Scientist: The target is the twin-arginine translocation pathway signal protein from Betaproteobacteria.

Target sequence: MMRIHDQRPASPARRSLLKAGGGMALMGACTPLALAASEAPLTAGASALWEVWLDTLVPGAAQAGAVAYLDSQLRLPRDQRVLFLRYTDWSGSHAAFYLDGLAAVDRLSRALHGQGLLELSTQGRLALAGQIAAGAPPDWQGPPAGLFHFVCKADGADLVFGTERGIERLGLAYRAHIAPTLPWPVVG

Starting binder sequence: MTNEEKRKRIQELLNEYRMKFGEGFRTFRKYAKSSEPKYAKRMEEIKEEMDKLLAEVLEVADS

Predicted complex (target, then binder):
Amino acid sequence: MMRIHDQRPASPARRSLLKAGGGMALMGACTPLALAASEAPLTAGASALWEVWLDTLVPGAAQAGAVAYLDSQLRLPRDQRVLFLRYTDWSGSHAAFYLDGLAAVDRLSRALHGQGLLELSTQGRLALAGQIAAGAPPDWQGPPAGLFHFVCKADGADLVFGTERGIERLGLAYRAHIAPTLPWPVVG
Amino acid sequence: MTNEEKRKRIQELLNEYRMKFGEGFRTFRKYAKSSEPKYAKRMEEIKEEMDKLLAEVLEVADS
């Protein structure tokens, strides 16, 4: 059976990135070239979590194509991605950032509510998102929780309001490829 | 508003949103380094300003 991804996290030292927004994880993932070329960045499980998570943060993200959006961005060369993580000094794998964060959300859901993210009510998901946004959830084993929420909400906003598919959902006909005209933020 | 005017206004608001994200991240880093309460307070203000920008996008889209 062929492995879909080398699923090992880029760095087990992510806990050292407590309140800091610059999650400096080691670039540890060394995916064999042939396996990386033949596999999608998102498993079906991760895709389901991402879709629900993003739609919780920005209603409409699921219908706007959250899964296809993240998958397509992670397939691009790093310097061509439009994910909001690019505005940070995150040096680790982008895929690991999102995947480890989603796993941490689902684990927290089970710890606090007895059910995974996919099984929570809308109200439960909103409460969970608020706890993560506050930045200090118990036993969090992912990118800094507040940063993860901040980045993902911005990605969801960009998807829903800044892409052709998202704008079509709003009833407007225009191309979402309009590039930002503002300067790139300086990363320290 | 015409659809062209709505698209242009939404693009302007999303550009402001991206600028606020950059400010938010820089403020987060300052807070992480210093732990001063003023940076935590500024981060919350920036998040509120960003939410307001999204609310304005929705208002434009619904007009």
């Amino acid at each position: 059976m062929m492995r879909i991804h080398d699923q090992r996290p880029a760095s087990p030292a992510r806990r050292s990135l407590l309140k800091a927004g610059g999650g400096m994880a080691l670039m540890g993932a060394c995916t064999p070239l042939a396996l990386a070329a033949s596999e999608a960045p998102l498993t079906a499980g991760a895709s389901a979590l991402w879709e629900v998570w993003l739609d919780t943060l920005v209603p409409g993200a699921a219908q706007a194509g959250a899964v296809a959006y993240l998958d397509s961005q992670l397939r691009l060369p790093r310097d061509q991605r439009v994910l909001f993580l690019r505005y940070t000094d995150w040096s680790g794998s982008h895929a690991a950032f999102y995947l480890d964060g989603l796993a941490a959300v689902d684990r927290l859901s089970r710890a606090l509510h007895g059910q995974g993210l996919l099984e929570l009510s809308t109200q439960g998901r909103l409460a969970l998102a608020g706890q993560i946004a506050a930045g200090a959830p118990p036993d969090w084993q992912g990118p800094p929780a507040g940063l993860f929420h901040f980045v993902c909400k911005a990605d969801g906003a960009d998807l829903v309001f800044g892409t052709e598919r998202g704008i079509e959902r709003l009833g407007l006909a225009y191309r979402a490829h309009i590039a930002p005209t503002l300067p790139w933020p300086v990363v320290g | 508003m015409t659809n062209e005017e709505k698209r242009k206004r939404i693009q302007e608001l999303l550009n402001e949103y991206r600028m606020k994200f950059g400010e938010g991240f820089r403020t987060f880093r300052k807070y992480a380094k210093s732990s001063e309460p003023k940076y935590a307070k500024r981060m919350e203000e920036i998040k509120e300003e960003m939410d307001k920008l999204l609310a304005e996008v929705l208002e434009v889209a619904d007009s």

Colleague: Every structure and outcome here is predicted, and none comes from measurement.

Scientist: What happens with Phe25Ile and Lys47Ile in the binder?

Colleague: Phe25 rests against target Thr88, Asp89 and Leu147, while Lys47 grazes target Ala133 and Phe150. This design is expected to be a much weaker binder than the start, so it is set aside. Both isoleucines meet target Phe150, and Ile25 keeps Thr88. The binder shifts, and its Arg7 loses a hydrogen bond to the backbone of target Ala173, though these contacts hardly explain so large a drop.

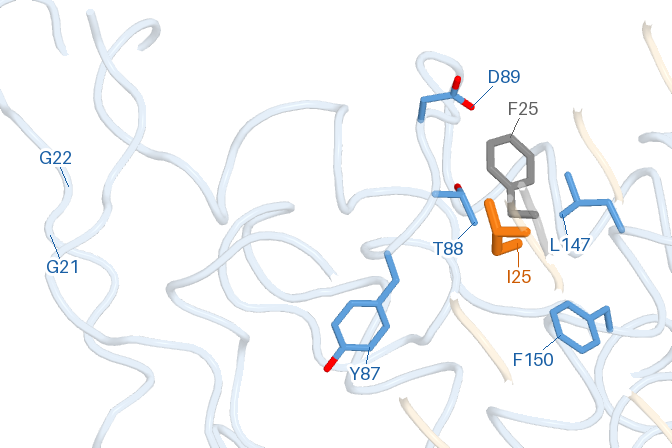
Phe25Ile, with the old side chain gray, the new one orange, and target residues including Thr88, Asp89, Leu147 and Phe150 blue. The close-ups each come from a single predicted structure, whose polar contacts are dashed; the text follows the consensus of the predictions, so the two can differ.

Scientist: And Phe25Ile with Leu58Tyr?

Colleague: Phe25 has the same starting contacts, and Leu58 lies against target Phe161. The result is expected to be a stronger binder and becomes the best design so far. In a shifted pose, Ile25 again meets target Thr88 and Phe150. Tyr58 keeps target Phe161 and adds Pro59, hydrogen bonding to its backbone. Tyrosine plausibly suits this spot by combining a ring with a hydroxyl, although retaining binder Lys47 may also separate this design from the previous one.

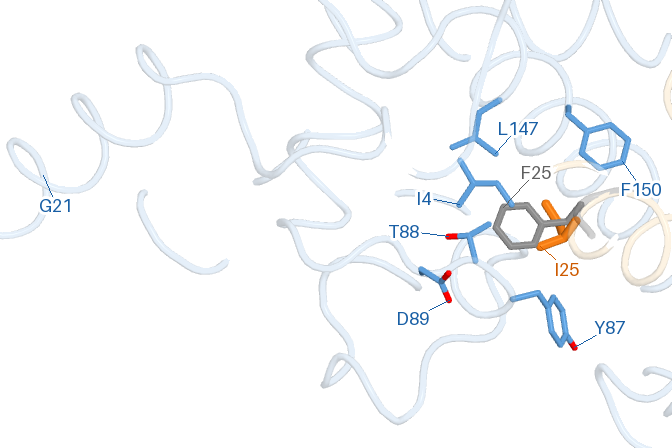
Phe25Ile near target Tyr87, Thr88, Asp89, Leu147 and Phe150.

Scientist: Building on that, what about Phe28Arg and Val57Met?

Colleague: Phe28 has no lasting target contact, and Val57 touches target Phe161. This pair is also expected to give a stronger binder, so the best design so far now carries all four mutations. Arg28 reaches target Leu147, and Met57 stays on Phe161. As the pose adjusts, binder Ile10 joins in against Phe161, and binder Arg7 hydrogen bonds to the backbone of target Leu172. The broader contact may explain the gain, but neither mutation can take sole credit.

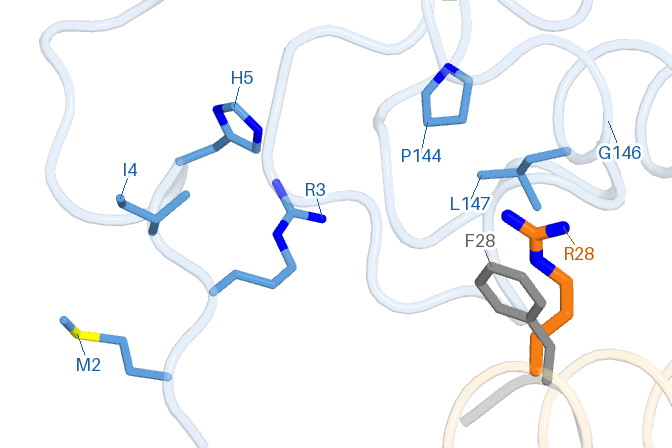
Phe28Arg with target Pro144, Gly146 and Leu147.

Scientist: What do Gln11Arg and Ile25Met do?

Colleague: Gln11 makes no consistent contact, while Ile25 sits on target Thr88 and Phe150. Predicted binding is about level with the best design so far, which stays unchanged. Arg11 only brushes target Tyr174. Met25 keeps both of isoleucine's partners and adds target Leu147, suggesting that either hydrophobic side chain serves here.

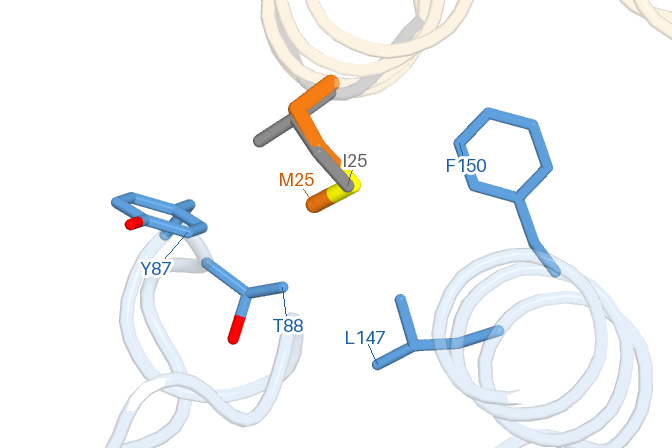
Ile25Met beside target Tyr87, Thr88, Leu147 and Phe150.

Scientist: How about Ile25Ser with Tyr58Phe?

Colleague: Ile25 covers target Thr88 and Phe150, and Tyr58 touches target Phe161 and Pro59, with its hydrogen bond to the latter. A much weaker binder is expected, and neither mutation is kept. The binder adopts a different pose, with Ser25 off the target and Phe58 against target Val58 and Pro59, without the hydrogen bond. Losing hydrophobic bulk at one position, the hydroxyl at the other, or both could be responsible.

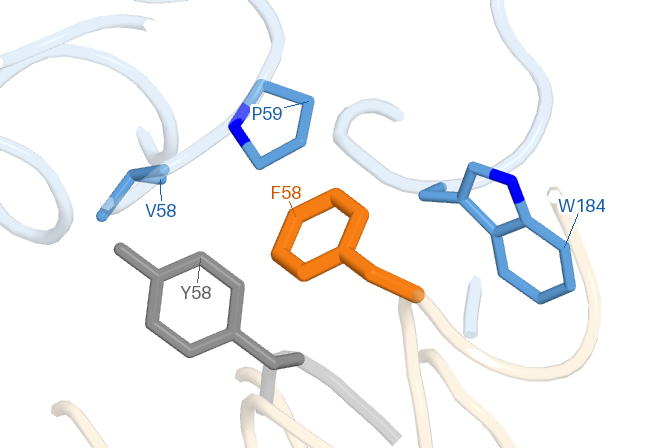
Tyr58Phe near target Val58, Pro59 and Trp184, with the old binder overlaid on the new pose.

Scientist: What comes of Arg18Lys and Arg29Lys?

Colleague: Arg18 touches target Phe84 and forms a salt bridge with Asp158, while Arg29 forms one with target Asp89. The design is expected to be about as strong a binder and is not adopted. Lys18 preserves both interactions, so lysine seems an adequate substitute. Lys29 touches Asp89 without the salt bridge, which appears dispensable.

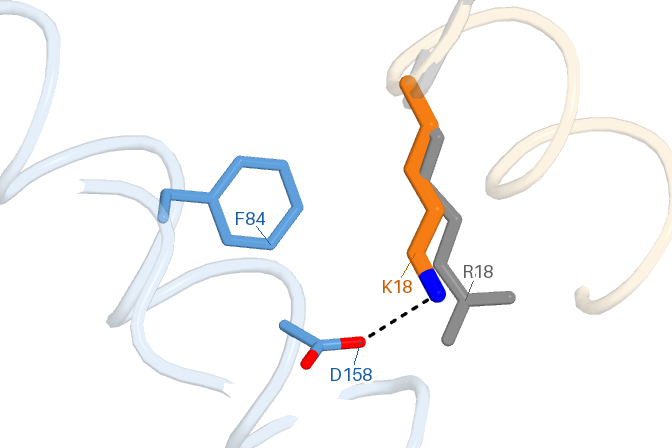
Arg18Lys with target Phe84 and Asp158.

Scientist: And Phe21Leu with Arg29Asn?

Colleague: Phe21 nestles among target Phe84, Tyr87, Phe150, Val151 and Ala154, and Arg29 pairs with target Asp89. This one is expected to be a weaker binder, so it is dropped. The pose moves, Leu21 loses Tyr87 and Val151, and Asn29 scarcely reaches Asp89. Since that salt bridge seemed dispensable, the likelier cause is that leucine underfills the aromatic pocket.

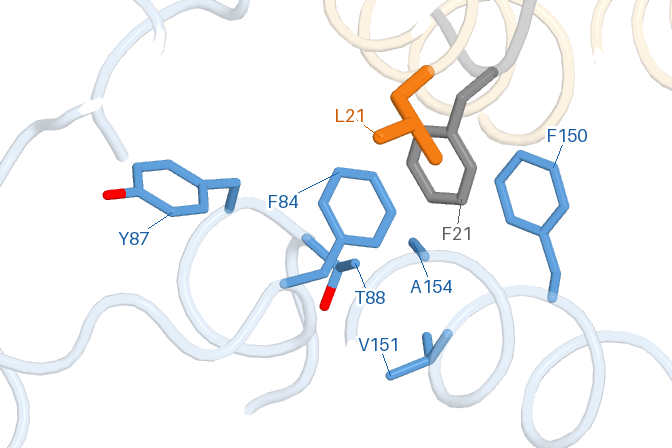
Phe21Leu among target Phe84, Tyr87, Phe150, Val151 and Ala154.

Scientist: What about Phe21Asp and Arg28Val?

Colleague: Phe21 occupies that pocket, and Arg28 leans on target Leu147. Again the expectation is a weaker binder than the best design so far. In the shifted pose, Asp21 retains only target Phe84, and Val28 has no stable partner. A short, charged side chain is probably ill suited to such hydrophobic surroundings, though the lost Leu147 contact may contribute.

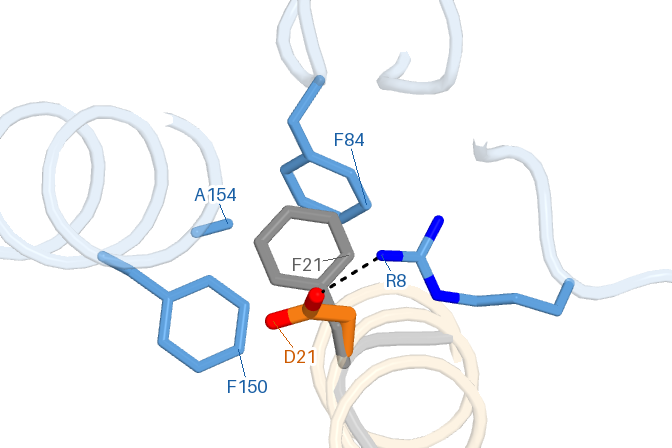
Phe21Asp near target Phe84, Phe150 and Ala154, with the old binder overlaid on the new pose.

Scientist: How do Met19Ser and Gly24Val fare?

Colleague: Met19 does not engage the target, and Gly24 just skims target Phe150. Expected binding hardly changes, and neither is carried forward. Ser19 also stays clear. Val24 settles against Phe150 while binder Met43 loses it, so one contact may simply replace another. Binder Lys47 also loses its hydrogen bond to the backbone of target Ala133.

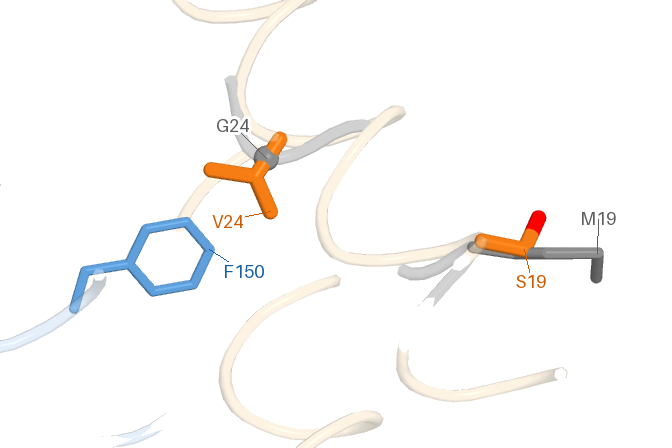
Gly24Val and Met19Ser with target Phe150.

Scientist: What happens with Tyr17Arg and Leu54Val?

Colleague: Tyr17 lies over target Ala154 and Ala157, and Leu54 touches target Val58, Ala157 and Phe161. This is expected to be a comparable binder, leaving the best design so far in place. Arg17 keeps Ala157, and Val54 only grazes Ala157 and Phe161. Binder Leu14 picks up target Ala157 and Asp158, which may compensate.

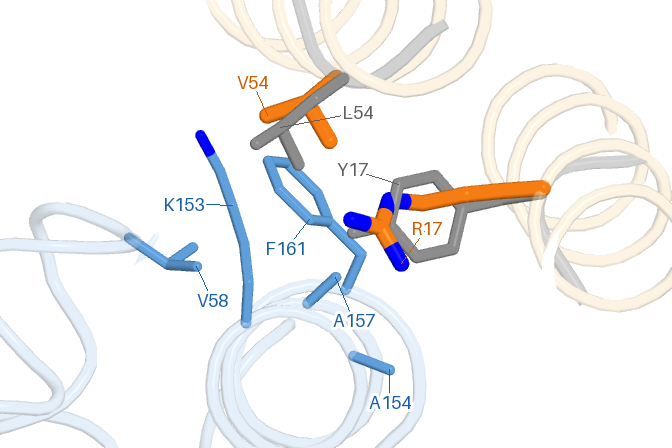
Tyr17Arg and Leu54Val near target Val58, Ala154, Ala157 and Phe161.

Scientist: And Lys6Glu with Phe21Gln?

Colleague: Lys6 rests on target Leu172, and Phe21 fills the aromatic pocket. The design is expected to be a far weaker binder and is discarded. Glu6 still touches Leu172, but Gln21 holds only target Phe84 and Ala154. The pose shifts, and binder Asn3 and Arg7 lose their hydrogen bonds to the target backbone at Gly171 and Leu172. Loosening the pocket and this loop together could explain the size of the loss.

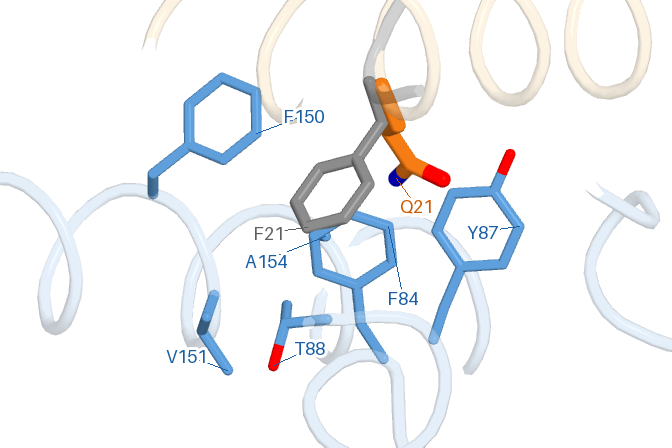
Phe21Gln among target Phe84, Tyr87, Phe150, Val151 and Ala154.

Scientist: What do Leu14Asn and Arg29His change?

Colleague: Leu14 contacts target Phe161, and Arg29 has its salt bridge to target Asp89. A binder of similar strength is expected, so the best design so far stands. Asn14 trades the hydrophobic contact for a hydrogen bond to target Asp158, perhaps an even exchange. His29 hardly meets Asp89, again suggesting that the bridge matters little.

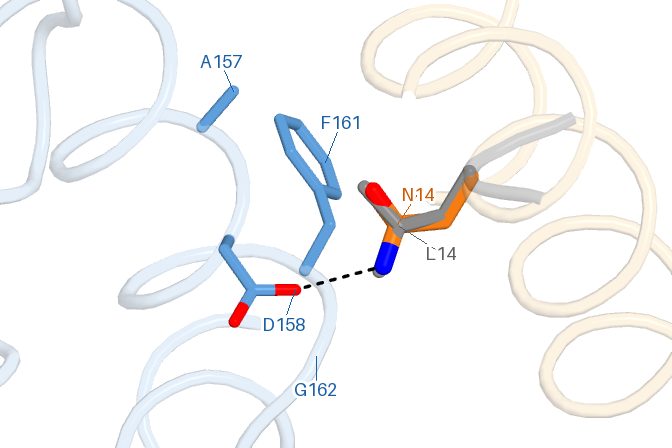
Leu14Asn beside target Ala157, Asp158, Phe161 and Gly162.

Scientist: How about Tyr17Met and Phe21Leu?

Colleague: Tyr17 covers target Ala154 and Ala157, next to the pocket holding Phe21. Together the mutations are expected to make a weaker binder, and they are not kept. Met17 retains only Ala157, and Leu21 again misses target Tyr87 and Val151. Arginine at binder position 17 was tolerated with the same reduced contact, which points toward the missing Phe21 ring.

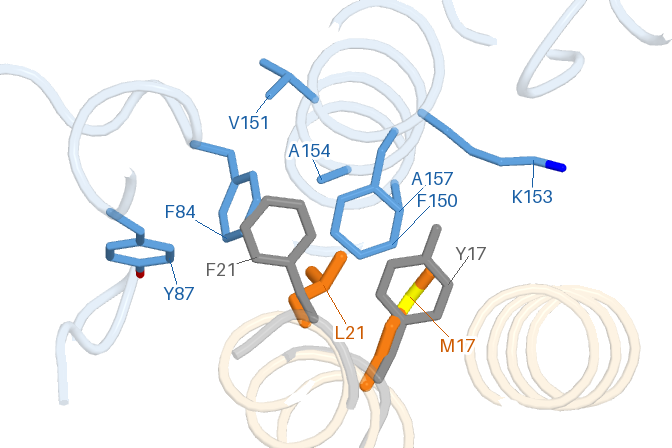
Phe21Leu and Tyr17Met near target Phe84, Tyr87, Phe150, Ala154 and Ala157.

Scientist: What about Phe21Asn with Arg29Glu?

Colleague: Phe21 starts with its five pocket partners, and Arg29 with target Asp89. This design is expected to be a much weaker binder than the best design so far. Asn21 touches target Phe84, Phe150 and Ala154 and hydrogen bonds to the Phe150 backbone, but loses Tyr87 and Val151. Glu29 puts a negative charge beside Asp89, so repulsion may compound the poorer packing.

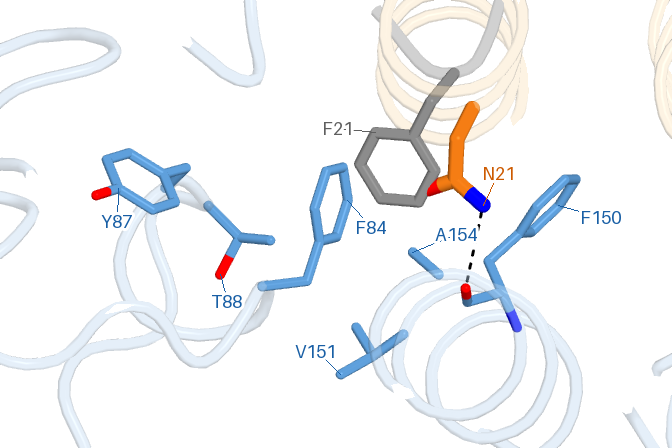
Phe21Asn among target Phe84, Tyr87, Phe150, Val151 and Ala154.

Scientist: And Phe21Asn with Arg18Lys?

Colleague: Arg18 contacts target Phe84 and Asp158, sharing Phe84 with binder Phe21. A weaker binder is expected, so this pair is left behind too. Lys18 keeps only the salt bridge, and Asn21 touches only Phe84. The vacated pocket is the likely cause, and the milder drop fits the idea that Glu29 added a penalty in the previous design.

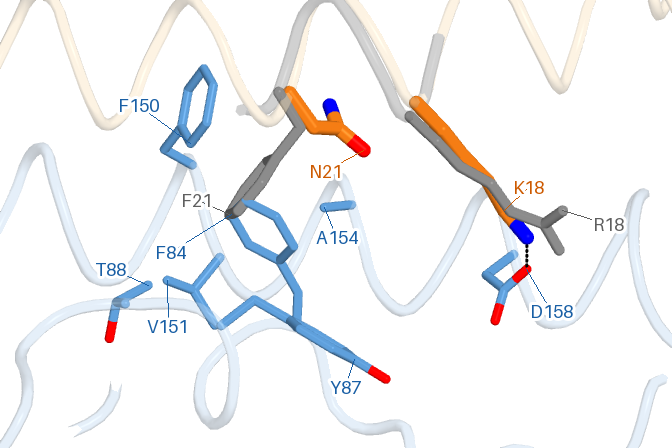
Phe21Asn and Arg18Lys near target Phe84, Tyr87, Phe150 and Asp158.

Scientist: What comes of Arg18Tyr and Met50Leu?

Colleague: Arg18 bridges to target Asp158 and lies on Phe84, while Met50 touches target Phe150. The variant is expected to be a far weaker binder and is not retained. It cannot be placed reliably on the target, so its contacts are unknown. Tyrosine cannot make the salt bridge that lysine preserved, a plausible cause, but Met50Leu may also be to blame.

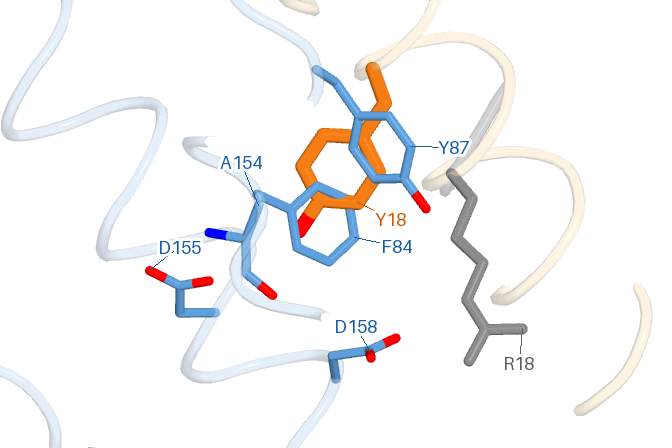
Arg18Tyr near target Phe84, Tyr87 and Asp158, with the variant overlaid on the earlier design's pose.

Scientist: How do Arg7Trp and Phe21Leu fare?

Colleague: Arg7 lies along target Ile167, Leu172 and Tyr174 and hydrogen bonds to the Leu172 backbone, while Phe21 sits in its pocket. Relative to the best design so far, a much weaker binder is expected. The pose shifts and Trp7 keeps only Ile167. Leu21 gains target Trp184 but lacks Tyr87 and Val151. The drop exceeds those of the other Phe21Leu designs, suggesting that Arg7's hold on the target loop matters.

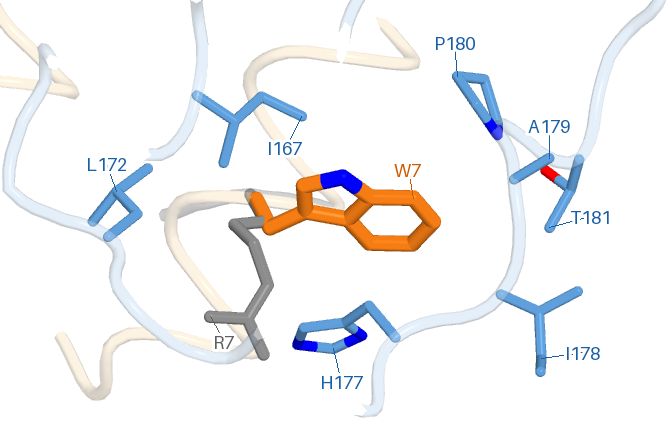
Arg7Trp with target residues including Ile167, Leu172 and His177.

Scientist: And Ile25Met with Ser35Gly?

Colleague: Ile25 touches target Thr88 and Phe150, while Ser35, in the binder's loop, has no regular target partner. This design is expected to be about as strong a binder, and neither mutation is kept. Gly35 stays off the target, and Met25 again adds target Leu147, apparently to little effect.

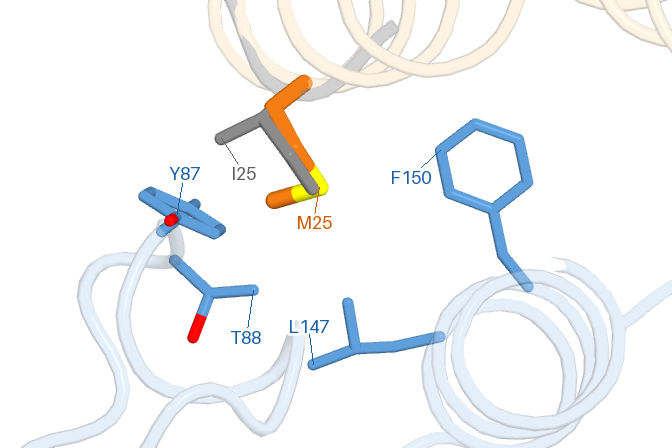
Ile25Met near target Tyr87, Thr88, Leu147 and Phe150.

Scientist: Which design is best overall?

Colleague: The one carrying Phe25Ile, Phe28Arg, Val57Met and Leu58Tyr. It is expected to be a much stronger binder than the start, and its interface is predicted with confidence.

Its sequence is: MTNEEKRKRIQELLNEYRMKFGEGIRTRRKYAKSSEPKYAKRMEEIKEEMDKLLAEMYEVADS

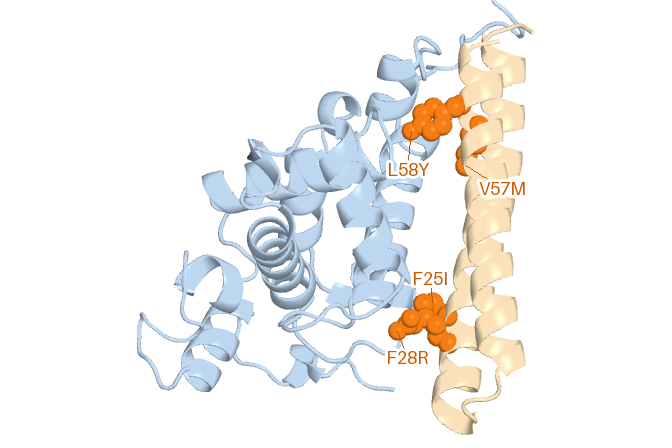
The whole final complex, with the target pale blue, the binder pale orange and side chains that differ from the start as orange spheres.

Scientist: So what does this target want from a binder?

Colleague: The predictions most consistently favor phenylalanine at binder position 21, in the pocket of target Phe84, Tyr87, Phe150, Val151 and Ala154. They also favor a positive side chain at 18 facing target Asp158, arginine at 7 along the target's Leu172 loop, and isoleucine or methionine at 25 against target Thr88 and Phe150. Tyrosine at 58 suits target Pro59 and Phe161, and binder Arg28 and Met57 are favored as a pair.

Binder positions 14, 17, 29 and 54 appear more forgiving. The predictions argue against smaller or polar residues at 21, an acid facing target Asp89, and the combination of serine at 25 with phenylalanine at 58. Because the mutations come in pairs, each preference at a single position remains an inference.